Interviewer: The target is shikimate kinase from Nitrospinota, possibly just one domain of it.

Target sequence: MNIVLMGYRGTGKSVVGKILSKQLKRPLFSIDRMIMEDAGCDISDIVEQCGWPRFREMEADVVSRVAVRDGCIIDCGGGVVLNPDNVELLKRNGKVVLLDASLEVILERLQRGRDRPPLTEGLSFEEEQKKVYEERAPLYSAVADMVCDTSRARPGQTVQQIIERMHNYGWI

Starting minibinder: HSIREEIQELLEIVWAILRATRAEKRITKAKYRIARADGNKQEEAREYLQEMNSLDDLEDDLLIVESILQN

Predicted complex (target, then binder):
Amino acid sequence: MNIVLMGYRGTGKSVVGKILSKQLKRPLFSIDRMIMEDAGCDISDIVEQCGWPRFREMEADVVSRVAVRDGCIIDCGGGVVLNPDNVELLKRNGKVVLLDASLEVILERLQRGRDRPPLTEGLSFEEEQKKVYEERAPLYSAVADMVCDTSRARPGQTVQQIIERMHNYGWI
Amino acid sequence: HSIREEIQELLEIVWAILRATRAEKRITKAKYRIARADGNKQEEAREYLQEMNSLDDLEDDLLIVESILQN
């Protein structure tokens, strides 16, 4: 059975995935990293050169390759949830753990934990993140088998919560 | 030195390495963009992309160490 991590950037998903992989001794697959490896370029370049539809095709192809595995940790990019076929494949042999946080915490972490200063006014960046957050929150809520609020937890605390709850449910 | 003082010293080292890692990511990203824009440097751009992934891994590992030291 796979552990499928979903959530916005700024929720600590990659670090949580890495700790889970080490503690559970399970391989970790990053969907976005696999897409970039297949394309030989950064995701923003794929979108600029080939458009969002092509990127979503590449994303779905990677999902189909990892979803058939067993005993893995799968770190999903933010757009994986937009395609119900991706969700169906991932849930066949996996449990979806949503790493959640308040929009305010997400924005604070994106500004603090990234070397990406605003290219334009901070309002346009914040408004874009708010729009994405509001559009995707119902999708995440509908697909999650477990929700972990990361707003007031360090990554190790989040991992311990996930492991304990998965044990209690008999999923690991 | 007490164990608390030793842990704090290690945290300060981790934070310094985190700052350096983040700075190197910015430099590597800039090199990637320059090589990407030059049609004759696509293999160099691919190498910089791989280096950015390795720096992401290092940053994640440092954040794991930080989390352990703060418990």
């Amino acid at each position: 059975m796979n552990i499928v991590l979903m959530g916005y950037r700024g929720t600590g998903k990659s670090v949580v995935g890495k700790i889970l992989s080490k503690q559970l001794k399970r391989p970790l697959f990053s969907i976005d990293r696999m897409i970039m490896e297949d394309a030989g370029c950064d995701i923003s370049d794929i979108v600029e050169q080939c458009g969002w539809p092509r990127f979503r095709e590449m994303e779905a192809d990677v999902v189909s390759r990892v979803a058939v595995r067993d005993g893995c940790i799968i770190d999903c990019g933010g757009g994986v949830v937009l395609n119900p076929d991706n969700v169906e494949l991932l849930k066949r042999n996996g449990k979806v753990v949503l790493l959640d946080a308040s929009l305010e915490v997400i924005l604070e972490r994106l500004q603090r934990g990234r070397d990406r200063p605003p290219l334009t006014e901070g309002l346009s960046f914040e408004e874009e993140q708010k729009k994405v957050y509001e559009e995707r929150a119902p999708l995440y809520s509908a697909v999650a088998d477990m929700v972990c609020d990361t707003s007031r937890a360090r990554p190790g605390q989040t991992v311990q919560q996930i492991i304990e709850r998965m044990h209690n449910y008999g999923w690991i | 030195h007490s164990i608390r003082e030793e842990i704090q010293e290690l945290l300060e080292i981790v934070w310094a390495i985190l700052r350096a890692t983040r700075a190197e990511k910015r430099i590597t990203k800039a090199k990637y963009r320059i090589a990407r824009a030059d049609g004759n440097k696509q293999e160099e751009a691919r190498e910089y992309l791989q280096e950015m992934n390795s720096l992401d891994d290092l940053e994640d590992d440092l954040l794991i160490v930080e989390s352990i030291l703060q418990n």

Designer: All structures here are computer models, and every effect on binding is predicted from their interfaces rather than measured.

Interviewer: What happens with L49Y, in the binder's second helix?

Designer: It is predicted to be very damaging. In the starting design, Leu49 rests against the target's Cys41 and Asp42. With tyrosine there, the binder has no reliable placement on the target, so new contacts cannot be read. The larger, rigid ring may fit poorly against that loop. The starting design remains the reference.

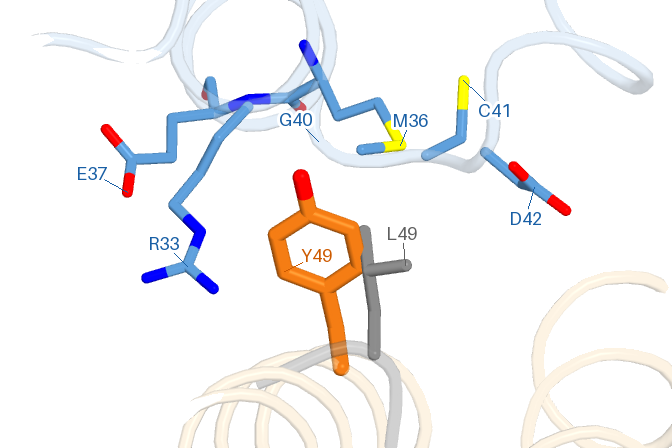
L49Y beside target Arg33, Met36, Glu37, Gly40, Cys41 and Asp42, with the old side chain gray, the new one orange and target residues blue. These views use one predicted model apiece and draw its polar contacts as dashes; only those that persist from model to model count as bonds in the text.

Interviewer: And Q8R, in the first helix?

Designer: That is predicted to be tolerated, with essentially no change. Neither glutamine nor arginine keeps a consistent contact with the target, so the added positive charge has no obvious partner. The reference keeps Gln8.

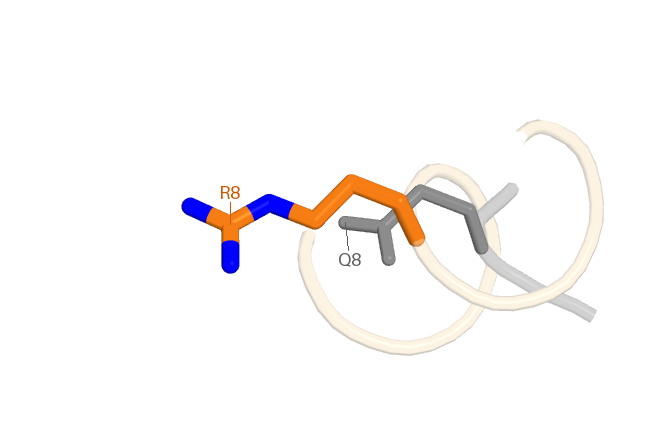
Q8R, with no target residue near enough to be drawn.

Interviewer: How does Y32F fare, also in the first helix?

Designer: It scores far below the reference and is dropped. The binder's Tyr32 lies against target Asp42 and Asp45, hydrogen bonding to the backbone of the former and also to Asp45. Phenylalanine keeps the ring but lacks the hydroxyl, and the modelled complex becomes uncertain. That suggests the hydroxyl helps locate the binder on this acidic patch.

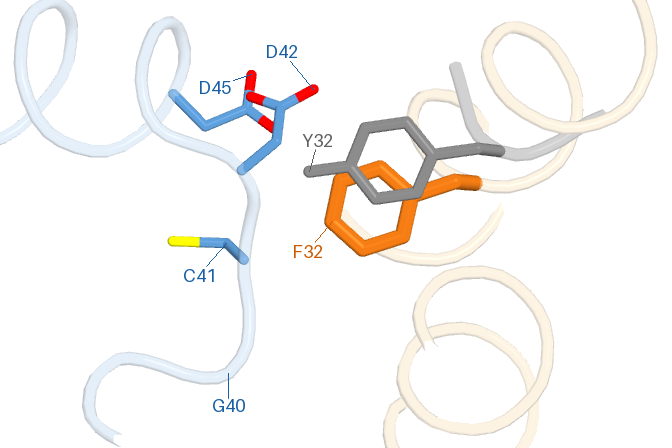
Y32F with target Gly40, Cys41, Asp42 and Asp45.

Interviewer: What about R22K, further back along that helix?

Designer: The candidate scores level with the reference, which stays as it is. Arginine only grazes target Gly113, and lysine only grazes target Arg112. Both are long and positively charged, and neither seems to contribute much at this edge of the interface.

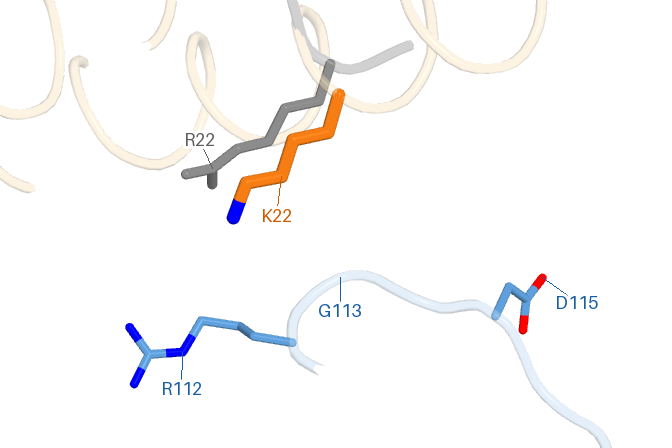
R22K near target Arg112, Gly113 and Asp115.

Interviewer: What does D61N do in the second helix?

Designer: The modelled interface improves, and this becomes the reference. The binder's Asp61 forms a salt bridge with target Lys18, whereas neutral Asn61 hardly reaches it. The binder's Asp60 now makes a salt bridge to that lysine instead.

Other contacts go: binder Arg36 no longer presses against target Asp45, and Lys18 loses its backbone hydrogen bond with binder Asp57 and its contact with binder Ile64. The contacts alone do not explain the gain. Perhaps Asp57, Asp60 and Asp61 together crowd too much negative charge around one lysine.

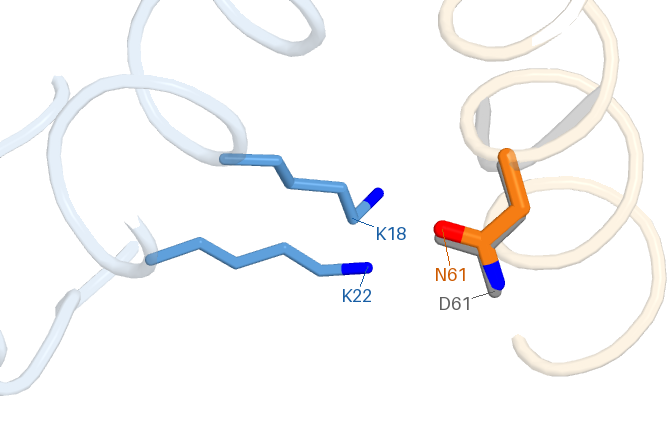
D61N with target Lys18 and Lys22.

Interviewer: Back at binder position 49, how does L49V compare?

Designer: It scores below the reference, so leucine stays. Valine still meets target Cys41, but trades Asp42 for Met36. Around it, binder Tyr32 gains contact with Cys41, and binder Arg46 and Asn53 gain hydrogen bonds to target Glu37. Further away, binder Asp60 loses its salt bridge to Lys18, and binder Gln70 leaves target Arg154.

The shorter side chain may let the helix settle differently, at the expense of its far end. With tyrosine also scoring lower, leucine's size and shape seem to suit this spot.

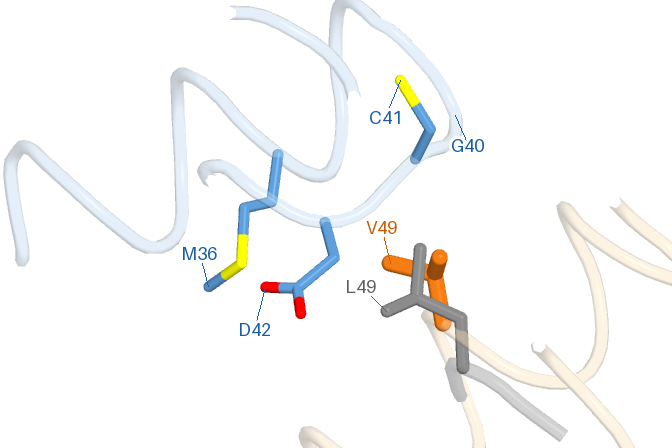
L49V with target Met36, Gly40, Cys41 and Asp42.

Interviewer: What comes of I17L and N53F together, one in each helix?

Designer: The pair is predicted to be strongly advantageous, and both edits enter the reference. Binder position 17 has no stable contact with the target before or after. At position 53, asparagine touches only target Arg33, while phenylalanine spreads across Arg33, Met36 and Glu37 and has a backbone hydrogen bond with Arg33. Binder Arg36 also settles back against target Asp45.

An aromatic ring can cover methionine and the nonpolar stems of charged side chains, which makes N53F the likelier contributor. Neither edit appears alone, though, so the credit belongs to the pair.

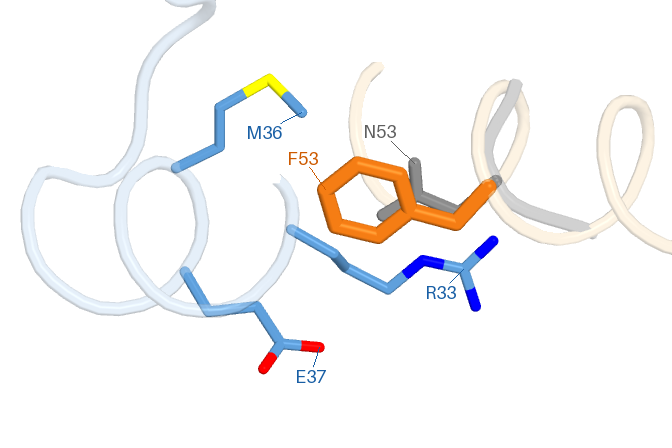
N53F with target Arg33, Met36 and Glu37.

Interviewer: And F53T combined with D60H, both in the second helix?

Designer: The modelled interface deteriorates sharply, and neither edit is kept. In the reference, Phe53 covers target Arg33, Met36 and Glu37. Binder Asp60 hydrogen bonds to target Ser14, lies against Val15 and Lys18, and pairs with the lysine's charge. Threonine offers much less surface, and histidine lacks the negative charge. The candidate has no dependable bound arrangement, and either edit or both could be responsible.

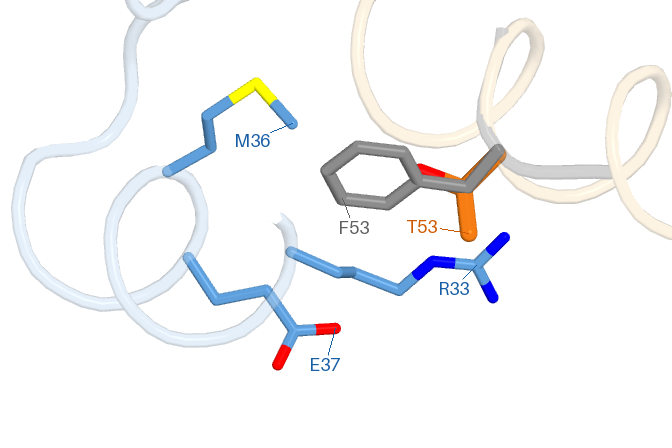
F53T, with the variant overlaid on the earlier design's pose, beside target Arg33, Met36 and Glu37.

Interviewer: Where does Y32H land?

Designer: Far below the reference, which keeps Tyr32. Again the models cannot place the binder with confidence. Histidine can form hydrogen bonds, but it is shorter and probably cannot reach target Asp42 and Asp45 as tyrosine does. Taken with the phenylalanine result, this suggests the site needs both the ring and a hydroxyl at its tip.

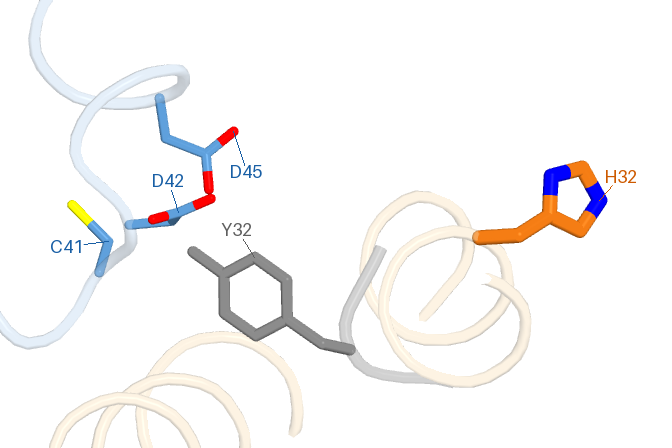
Y32H, with the variant overlaid on the earlier design's pose, beside target Cys41, Asp42 and Asp45.

Interviewer: What about S67D, toward the end of the second helix?

Designer: It is predicted to be advantageous and is carried into the reference. The binder's Ser67 sits against target Pro155 and hydrogen bonds to the backbone of Gly156. Aspartate preserves both interactions and adds a salt bridge to target Arg154. The gain plausibly comes from supplying a complementary charge without giving up the existing fit.

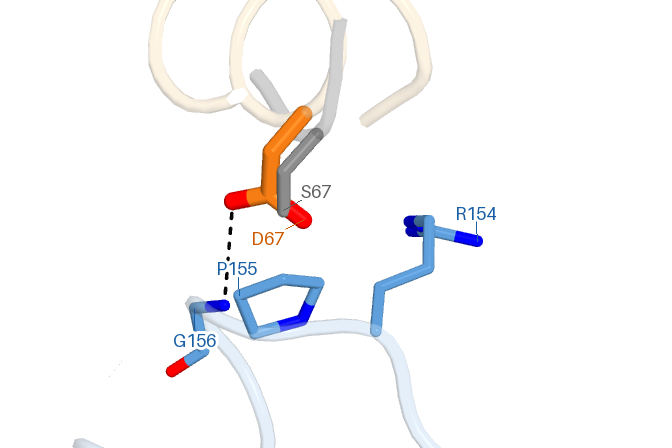
S67D with target Arg154, Pro155 and Gly156.

Interviewer: How do R36H and D60Q do as a pair?

Designer: They are predicted to be damaging, so the reference is unchanged. Binder His36 keeps arginine's contact with target Asp45 and its hydrogen bond to Gln49, but loses the Asp45 salt bridge and the contact with Cys41. Binder Gln60 merely leans on target Lys18, without aspartate's salt bridge, Ser14 hydrogen bond or Val15 contact. Elsewhere, binder Tyr32 picks up Cys41, and binder Asn71 loses its hydrogen bond to target Arg154.

Each edit removes a charge pairing, which may explain the decline, but their shares cannot be separated.

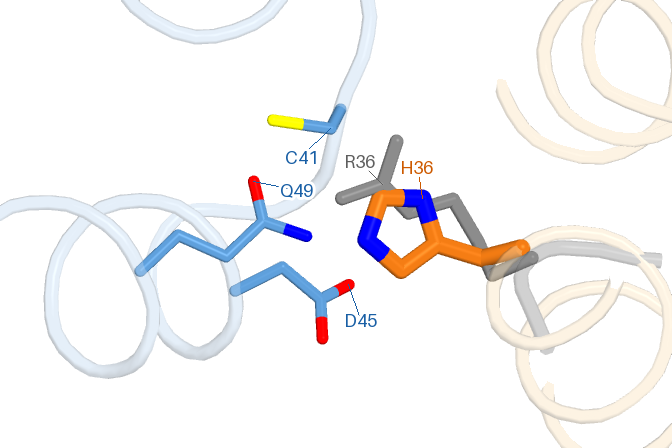
R36H with target Cys41, Asp45 and Gln49.

Interviewer: What is the effect of R46K in the second helix?

Designer: The modelled interface is about as good as before. Arginine and lysine both lie against target Gly40, a contact that apparently does not need arginine's particular head group. The reference retains Arg46.

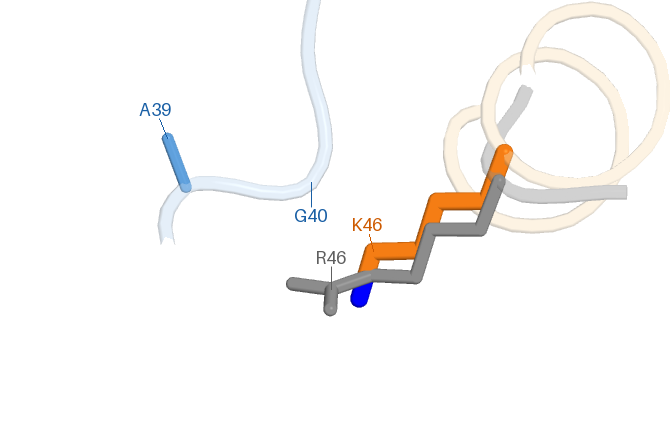
R46K with target Ala39 and Gly40.

Interviewer: And L49Y together with F53L?

Designer: That candidate scores far below the reference and is set aside. Binder Leu49 by now nestles against target Met36, Gly40 and Cys41. Tyrosine keeps Met36 and Cys41 but exchanges Gly40 for Asp42. Binder Leu53 reaches only target Arg33, giving up Met36, Glu37 and the backbone hydrogen bond.

Moving the aromatic ring one helical turn evidently does not reproduce the fit. Since L49Y alone scores poorly in the starting design, the cost of F53L itself is uncertain.

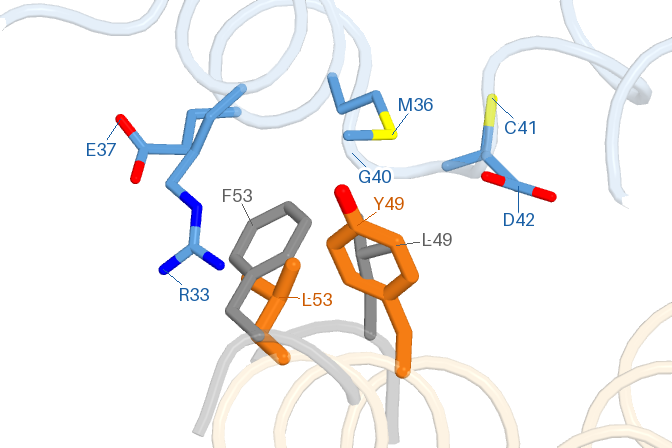
L49Y and F53L with target Arg33, Met36, Glu37, Gly40, Cys41 and Asp42.

Interviewer: What does N71Y do at the binder's C-terminus?

Designer: It is predicted to be tolerated, without a gain, and is not adopted. Asparagine hydrogen bonds to target Arg154, whereas tyrosine just brushes Arg154 and Gln160. That bond seems to matter little, perhaps because a chain end is mobile and exposed to solvent.

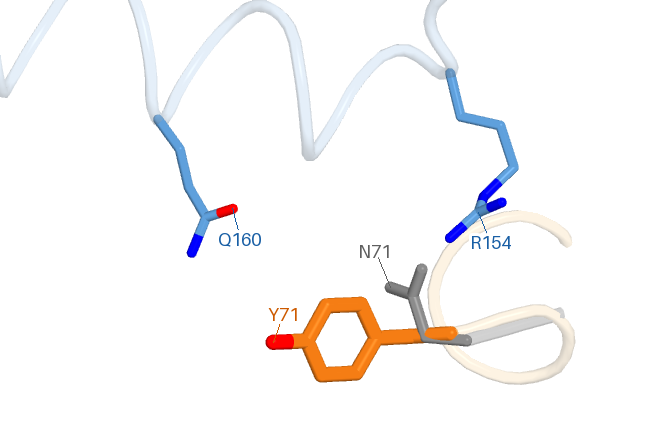
N71Y with target Arg154 and Gln160.

Interviewer: And its neighbour, with Q70E?

Designer: It scores about the same as the reference, which keeps Gln70. Glutamine only skims target Arg154. Glutamate makes fuller contact but forms no salt bridge, so an opposite charge nearby is apparently not enough by itself.

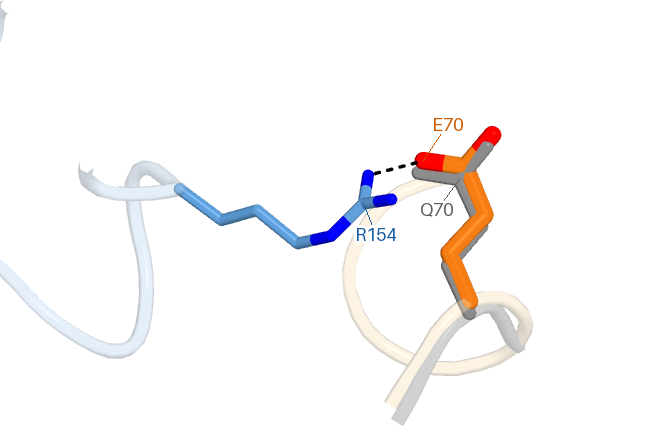
Q70E with target Arg154.

Interviewer: How does D60F turn out?

Designer: The modelled interface deteriorates, and Asp60 stays. Phenylalanine lies against target Ser14, Val15 and Lys18, but cannot make aspartate's hydrogen bond to the serine or its salt bridge to the lysine. Nonpolar coverage seems a poor replacement for those interactions, consistent with the lower scores of the paired candidates carrying histidine or glutamine here.

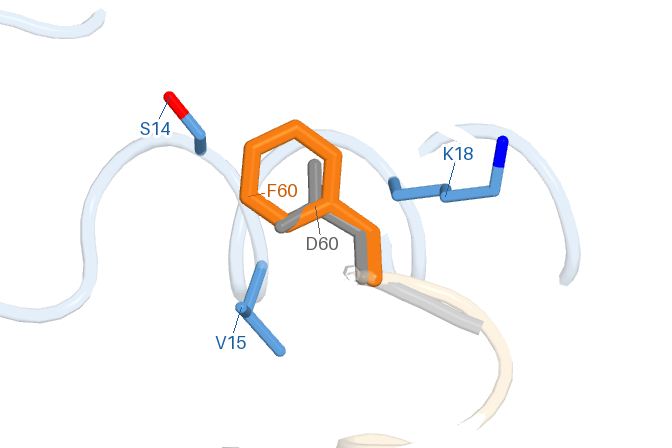
D60F with target Ser14, Val15 and Lys18.

Interviewer: Which design comes out best overall?

Designer: The one carrying I17L, N53F, D61N and S67D. It scores far above the starting design, and its interface is modelled with confidence.

Final sequence: HSIREEIQELLEIVWALLRATRAEKRITKAKYRIARADGNKQEEAREYLQEMFSLDDLEDNLLIVEDILQN

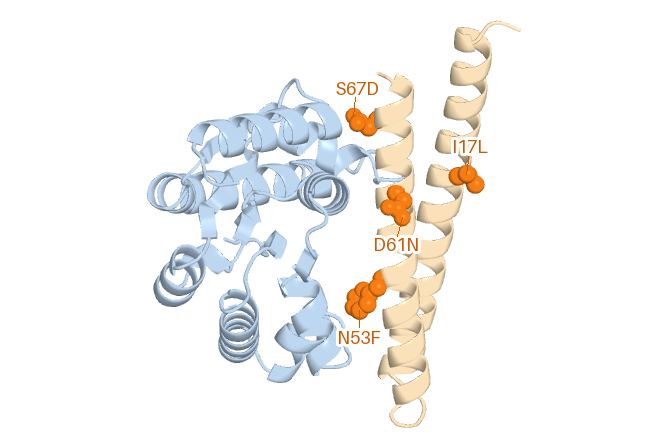
The final complex, with the target pale blue, the binder pale orange and side chains that differ from the start as orange spheres.

Interviewer: What does this target want from a binder?

Designer: Around target Asp42 and Asp45, the predictions favor tyrosine at binder position 32, with its hydroxyl reaching the acidic patch. Arg36 supplies a positive partner beside it, though its value is never isolated. Over the target's Arg33 to Cys41 stretch, they favor leucine at 49 and phenylalanine at 53, the latter supported only by paired edits.

Near target Lys18, they favor aspartate at binder position 60 with neutral asparagine at 61. Binder Asp57 bridges to target Lys18 and Arg33, and binder Leu63 and Ile64 cover target Val15 and Ile19, but none of these is varied. Aspartate at binder position 67 is favored as a partner for target Arg154.

The edits at binder positions 8, 22, 46, 70 and 71 make little predicted difference. What the predictions argue against is replacing Tyr32 with phenylalanine or histidine, swapping Leu49 for tyrosine or valine, and trading away the acid at 60.